# Editing a minibinder against Sciscionella dihydrofolate reductase

The target is dihydrofolate reductase from Sciscionella.

Target sequence: MTEIGLVAAVAENGVLGDRGGMPWKLPGDLARFKRFTLGHPIIMGRRTFESIGRPLPGRRNLVLSMGSGDPRVEWFSSLDQAVAAAGPGRAFVIGGATVYRAALPFADLVHLTRVHASPEGDTVWEPDLSAFTLAESTRYTEDEIPCTVELYRR

Starting minibinder sequence: NEFGKMTPEELKEEFEELVREARELFKKYSEDGDEEDEKEFEEKIEKKKKEFEEVEKSGDVKKLRELKNKMQTFAYALKLA

Modelled complex:
Amino acid sequence: MTEIGLVAAVAENGVLGDRGGMPWKLPGDLARFKRFTLGHPIIMGRRTFESIGRPLPGRRNLVLSMGSGDPRVEWFSSLDQAVAAAGPGRAFVIGGATVYRAALPFADLVHLTRVHASPEGDTVWEPDLSAFTLAESTRYTEDEIPCTVELYRR
Amino acid sequence: NEFGKMTPEELKEEFEELVREARELFKKYSEDGDEEDEKEFEEKIEKKKKEFEEVEKSGDVKKLRELKNKMQTFAYALKLA
């Protein structure tokens, strides 16, 4: 049984900070992302992988695409195949918007950073979290942009 | 402000600063002596610079902003090592 977690950051206007094109600099959020994901499989779309620009070490990189590419990572044509390959334990979906939308119905938890800004951006995602319970919420004001890190569970 | 509408010139300046930051972060977070990793990194930097220059010719400000944001992701992903 794979426990599916999403790790995402969304601005107040819905602009998505996927790992393929972040319009903000949040060092604290980046550090939390690393802590959440180290030691776990990460699932992402091809565009997100290409924007990160290299395999993230310490984590199995599972990339969704109809073709294959960089032989240092694992390639799958569907989310179901990637989840099956991840195996038992927790796997994290790290973007982009298409993958978040596909994974949300099957997610067991969502780490969501609410970025308290309204930047210009091209990708918007406003997740429907009505089926989840907010388990944790912590406001951070130490960066240039304040944010609230939430954990949703079901 | 950094979240308002940026001009093509401002986006170019920010992009060039991010290239410098990426190189500094690469030196900080990568292992000395890994020549293949350094070559791959620099090839990706040059590819991103070339793409930005091509979009500058078109004047597509939205695309320039997208490329600047992608450069930011590329640079800061180095901290995830």

All structures and binding outcomes described here are computed predictions rather than measurements.

## Round 1: E66Q

E66Q makes the starting design a better predicted binder. On the binder's third helix, E66 lies near another negative charge, target D122. Glutamine hydrogen-bonds to that aspartate and rests against target D18, so the gain probably comes from turning repulsion into attraction. This variant becomes the baseline, the design on which further edits are made.

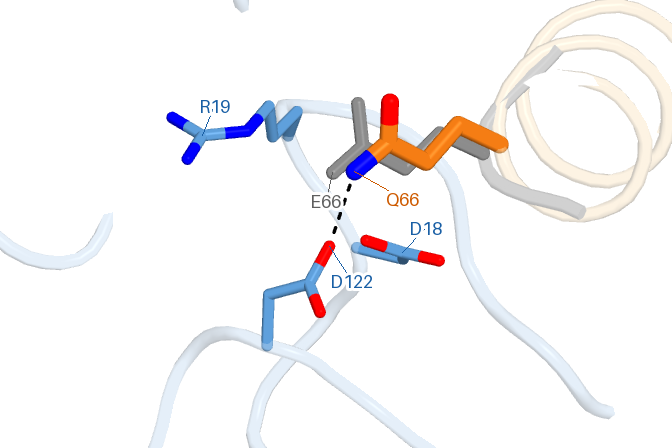
E66Q beside target D18, R19 and D122, with the old side chain gray, the new one orange and target residues blue. Here and below, any dashes link polar atoms that lie close in one sampled model; the text goes by what most predictions agree on, which may be fewer bonds.

## Round 2: N69R

With N69R, the design is a poorer predicted binder. Arginine preserves the asparagine's packing on target G21, M22 and P23, adding a salt bridge to D18 and a hydrogen bond to the E120 backbone. However, binder K5 and R65 stop packing on target E120, and binder E14 loses its salt bridge to target K25. The longer side chain may unsettle the surrounding fit, and N69 stays.

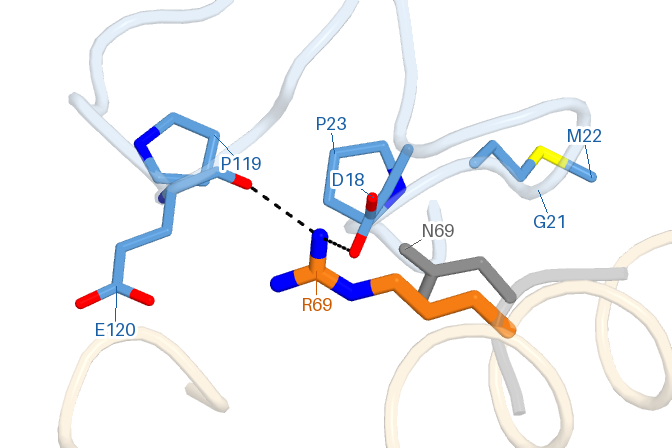
N69R with target D18, G21, M22, P23 and E120.

## Round 3: Q72N

Q72N leaves predicted binding essentially unchanged. The shorter amide on the third helix gives up packing against target K25 but still hydrogen-bonds to the backbone of M22 and W24, which suggests that these bonds matter more. The baseline keeps glutamine.

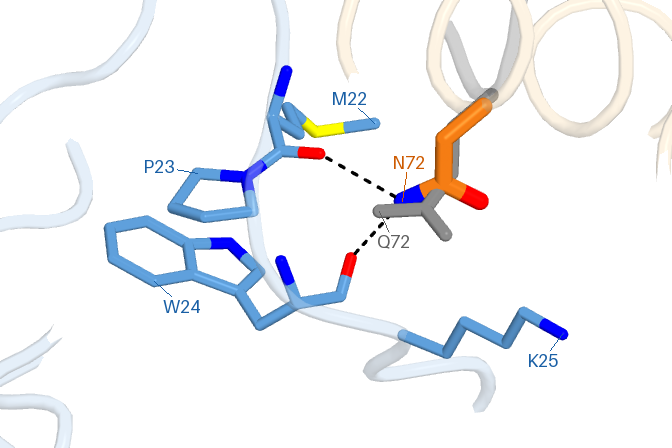
Q72N alongside target M22 through K25.

## Round 4: K5H/N69Q/F74M

K5H/N69Q/F74M yields a far poorer predicted binder and is discarded. In the baseline, the binder's loop residue K5 touches target E120, N69 lies on target G21 through P23, and F74 meets target S51 and G53. The variant cannot be placed reliably, so neither its contacts nor the responsible edit can be identified.

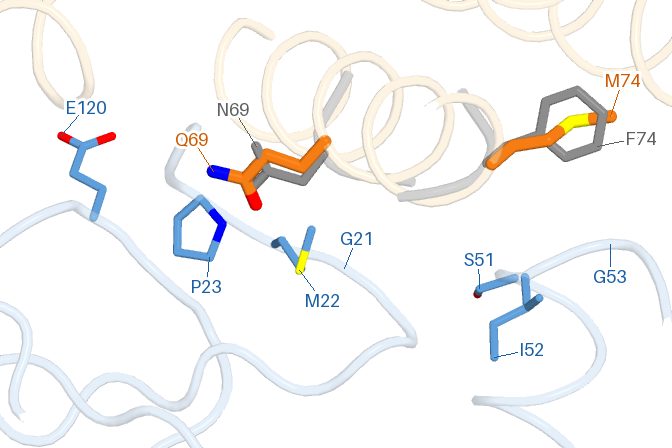
N69Q and F74M near target G21 through P23 and S51 through G53.

## Round 5: S30M

Predicted binding is about the same after S30M. In this binder loop, serine only grazes target R54, whereas methionine lies against it. Binder D37 and L78 meanwhile lose their salt bridge and packing with that arginine, so the gains and losses may cancel. The edit is not kept.

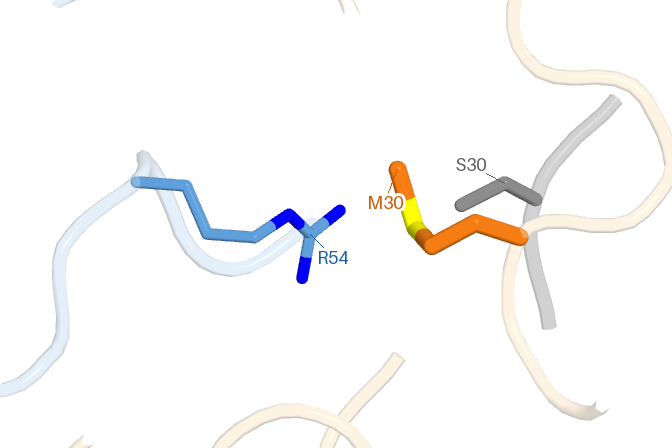
S30M next to target R54.

## Round 6: E17K

E17K produces neither a better nor a poorer predicted binder. The glutamate, on the first helix, has no persistent target contact. Lysine brings a like charge near target K25, apparently at little cost, and the baseline stands.

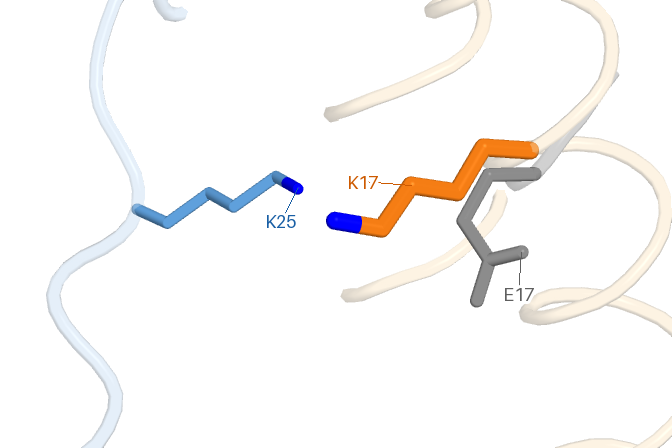
E17K and target K25.

## Round 7: R65M/L80I/A81V

The R65M/L80I/A81V variant is a much poorer predicted binder, with no dependable placement, and is dropped. Baseline R65 forms salt bridges with target D18, E120 and D122. L80 nestles among target L30, F33, K34 and L56, while the backbone of terminal A81 bonds to K34. Losing the charge or adding β-branched side chains could be responsible, but these effects cannot be separated.

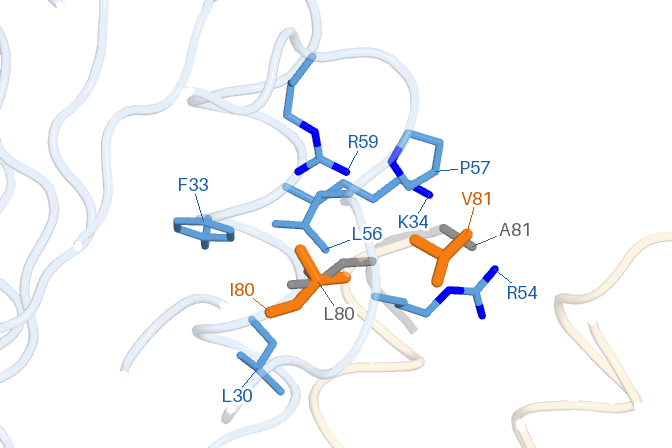
L80I and A81V among target L30, F33, K34, L56 and R59.

## Round 8: Q72Y

Q72Y results in a far poorer predicted binder. Tyrosine touches target M22 and K25 but loses the glutamine's hydrogen bonds to the M22 and W24 backbone. Binder Y76 also shifts from target K25 to L30, which binder K79 leaves. A bulky ring seems a poor substitute for the amide, so Q72 remains.

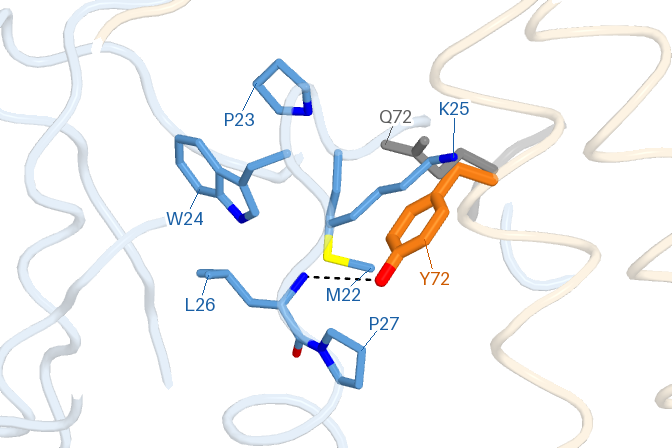
Q72Y beside target M22 through P27.

## Round 9: L80H

L80H gives a much poorer predicted binder and is set aside. Leucine occupies a largely hydrophobic pocket lined by target L30, F33 and L56. A rigid, polar imidazole plausibly suits it badly, although the variant's position is too uncertain to reveal new contacts.

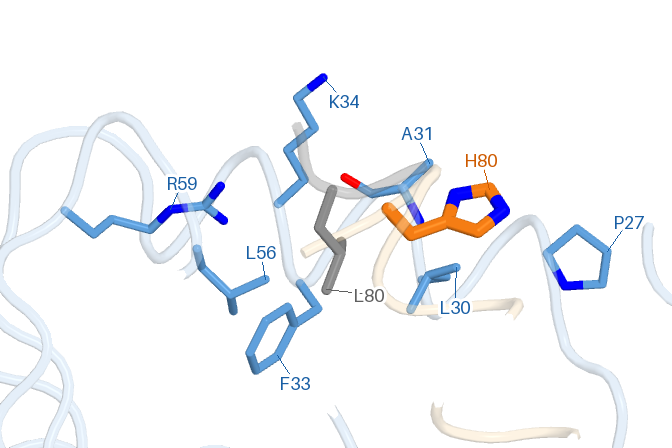
L80H overlaid on the baseline pose, with target L30, F33, K34 and L56.

## Round 10: K79I

With K79I, the design becomes a better predicted binder and the new baseline. Near the end of the third helix, lysine packs only on target L30, while isoleucine covers P27, L30 and A31. Binder Y76 also reaches target P27. Matching this nonpolar patch appears to outweigh losses elsewhere, including the salt bridge between binder R65 and target D122.

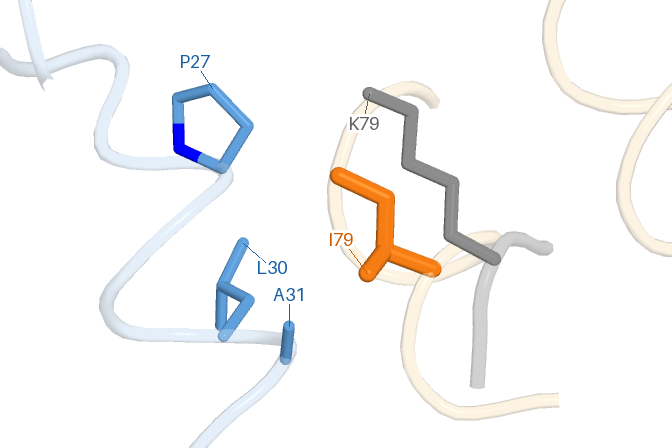
K79I with target P27, L30 and A31.

## Round 11: N69G

N69G makes a poorer predicted binder. Glycine scarcely meets the target loop at G21 through P23 where asparagine sits, and the backbone hydrogen bond to M22 disappears. Binder F3 also loses target A117, P119 and I145. Glycine probably leaves a gap and may loosen the helix, so asparagine is retained.

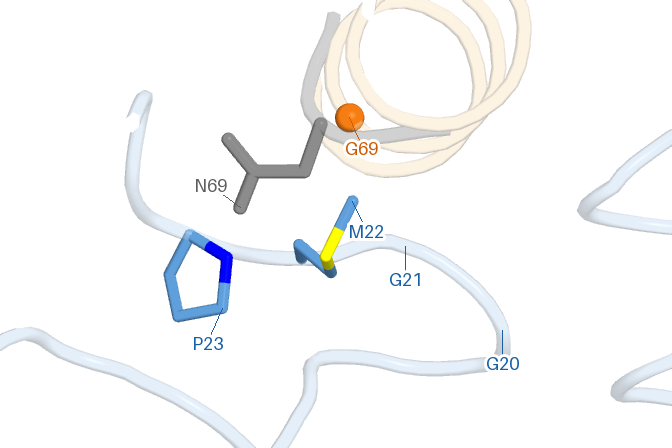
N69G beside target G20 through P23.

## Round 12: E17K/Q72N/L80M

Together, E17K/Q72N/L80M give a better predicted binder, and all are carried forward. Binder K17 again lies near target K25. N72 bonds to the target backbone at both M22 and W24, where glutamine in this baseline bonds only to M22. M80 keeps target L30, F33 and L56 and exchanges K34 for I52, perhaps because its flexible chain adapts to the pocket.

E17K and Q72N were each neutral on an earlier baseline, which makes L80M a plausible contributor. It is not tested alone, however, and the gain belongs to the combination.

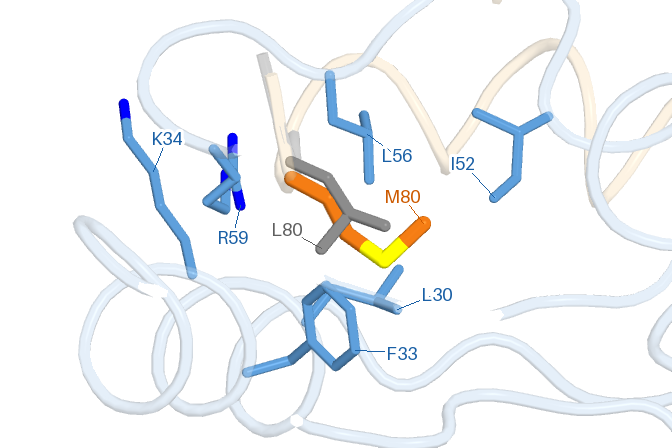
L80M among target L30, F33, K34, I52 and L56.

## Round 13: K44R/K70Q/A81M

K44R/K70Q/A81M makes little difference to predicted binding. On the second helix, R44 adds a hydrogen bond to the target E50 backbone while keeping that to G53. Binder Q70 bonds to the backbone of target R19 instead of packing on it, and M81 gains target R54 and R59. These contacts bring no net benefit, and the edits are not adopted.

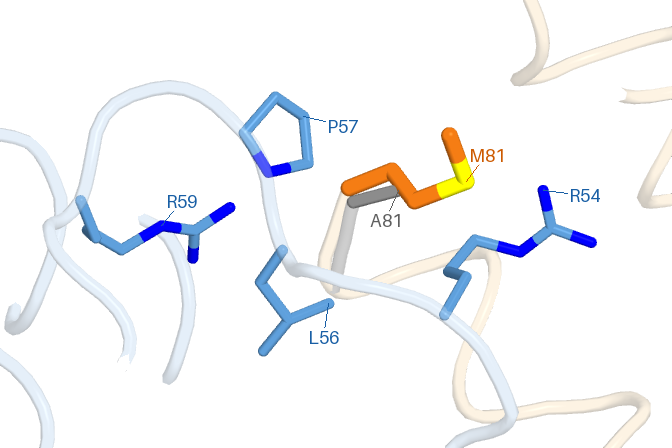
A81M near target R54, L56, P57 and R59.

## Round 14: R65E/N69E/N72E

A far poorer predicted binder results from R65E/N69E/N72E. Binder E65 replaces salt bridges to target D18 and E120 with repulsion near E120. E69 retains only target P23, and E72 trades its backbone hydrogen bonds for a salt bridge to target K25. Carboxylates cannot donate hydrogen bonds as the original side chains do, which may explain the collective loss. The baseline is unchanged.

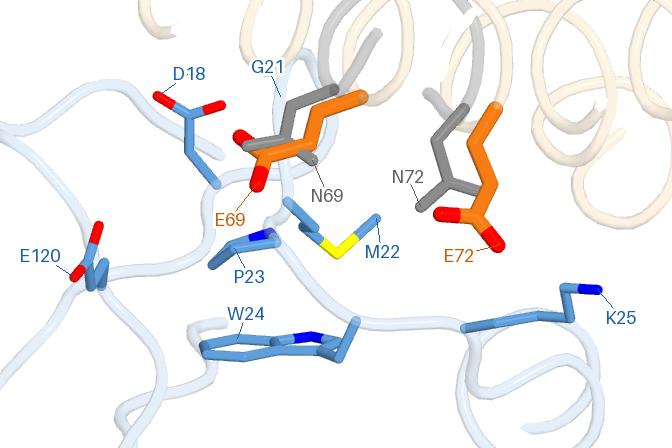
N69E and N72E with target D18, G21 through K25, and E120.

## Round 15: E40K/R65S/L78F

E40K/R65S/L78F makes the design a much poorer predicted binder. K40, on the second helix, gives up the salt bridge to target R72, and S65 loses those to target D18 and E120. Binder F78 hardly reaches target R54, on which leucine rests, and binder D37 loses its salt bridge there. Lost charge pairing is a likely cause, though no single edit can be blamed. None is kept.

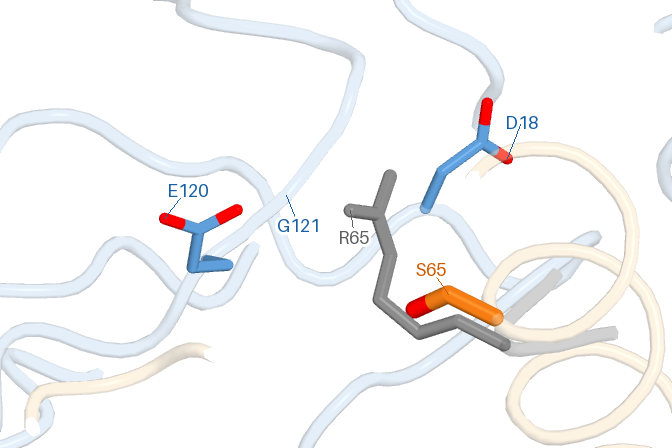
R65S beside target D18, E120 and G121.

## Round 16: A81M

On its own, A81M is an equally good predicted binder. Methionine preserves the terminal contacts with target K34 and P57 and adds packing on R54, but binder L78 loses that arginine. As with S30M, one contact appears simply to replace another, and alanine stays.

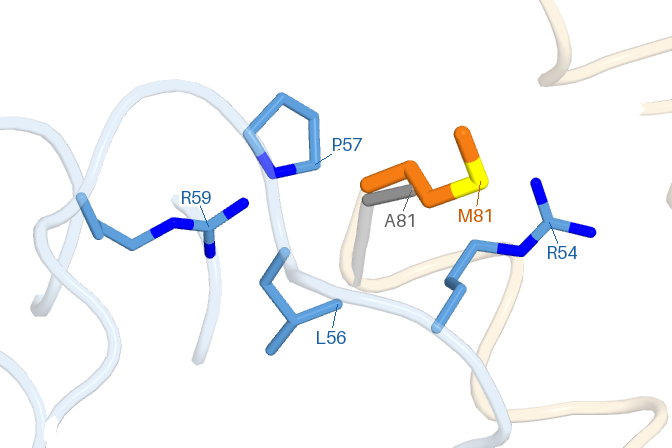
A81M with target R54, L56, P57 and R59.

## Round 17: T73Q/F74Q/Y76W

The design with T73Q/F74Q/Y76W is a far poorer predicted binder and is not retained. Along the third helix, Q73 loses threonine's hydrogen bond to the target M22 backbone, Q74 leaves target G53, and W76 keeps tyrosine's contacts with target K25 and P27. Binder A77 and L78 also part from target I52 and R54. The helix may sit less snugly, though the edits' separate effects are unknown.

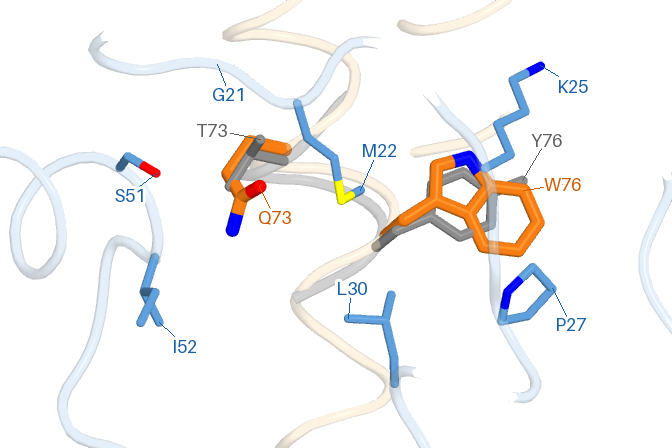
T73Q and Y76W near target M22, K25, P27 and S51.

## What the predictions favor

The best design comes from round 12 and carries E17K/E66Q/Q72N/K79I/L80M. It is a far better predicted binder than the starting design, and its interface is modelled with confidence.

Final sequence: NEFGKMTPEELKEEFEKLVREARELFKKYSEDGDEEDEKEFEEKIEKKKKEFEEVEKSGDVKKLRQLKNKMNTFAYALIMA

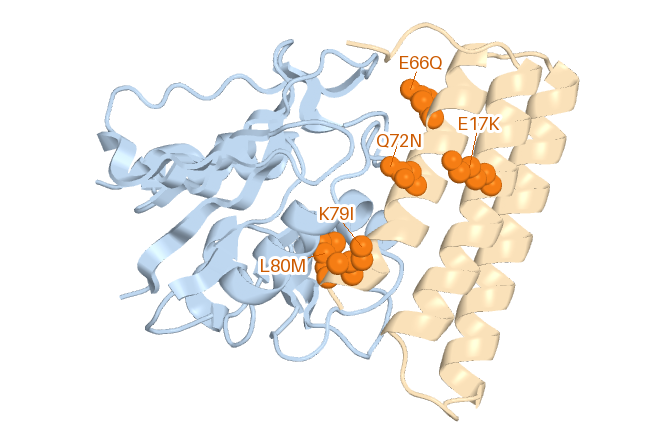
The final complex, with the target pale blue, the binder pale orange and side chains that differ from the start as orange spheres.

The binder's third helix carries most of the interface. At its end, the predictions favor nonpolar side chains: isoleucine at 79 for target P27, L30 and A31, and methionine or leucine at 80 for the pocket around target L30, F33 and L56.

Along the target loop from D18 to K25, they favor amides: glutamine at binder position 66, which also bonds to target D122, asparagine at 69, and asparagine or glutamine at 72. Arginine at 65 complements target D18 and E120. Every variant replacing it fares much worse, though always with other edits present. The case for keeping binder T73, F74 and Y76 likewise rests on combined edits.

The predictions disfavor glutamate at binder position 66, arginine or glycine at 69, tyrosine at 72 and histidine at 80, as well as making 65, 69 and 72 acidic together. Extra bulk at 30 or 81 merely redistributes contacts with target R54, with no predicted gain.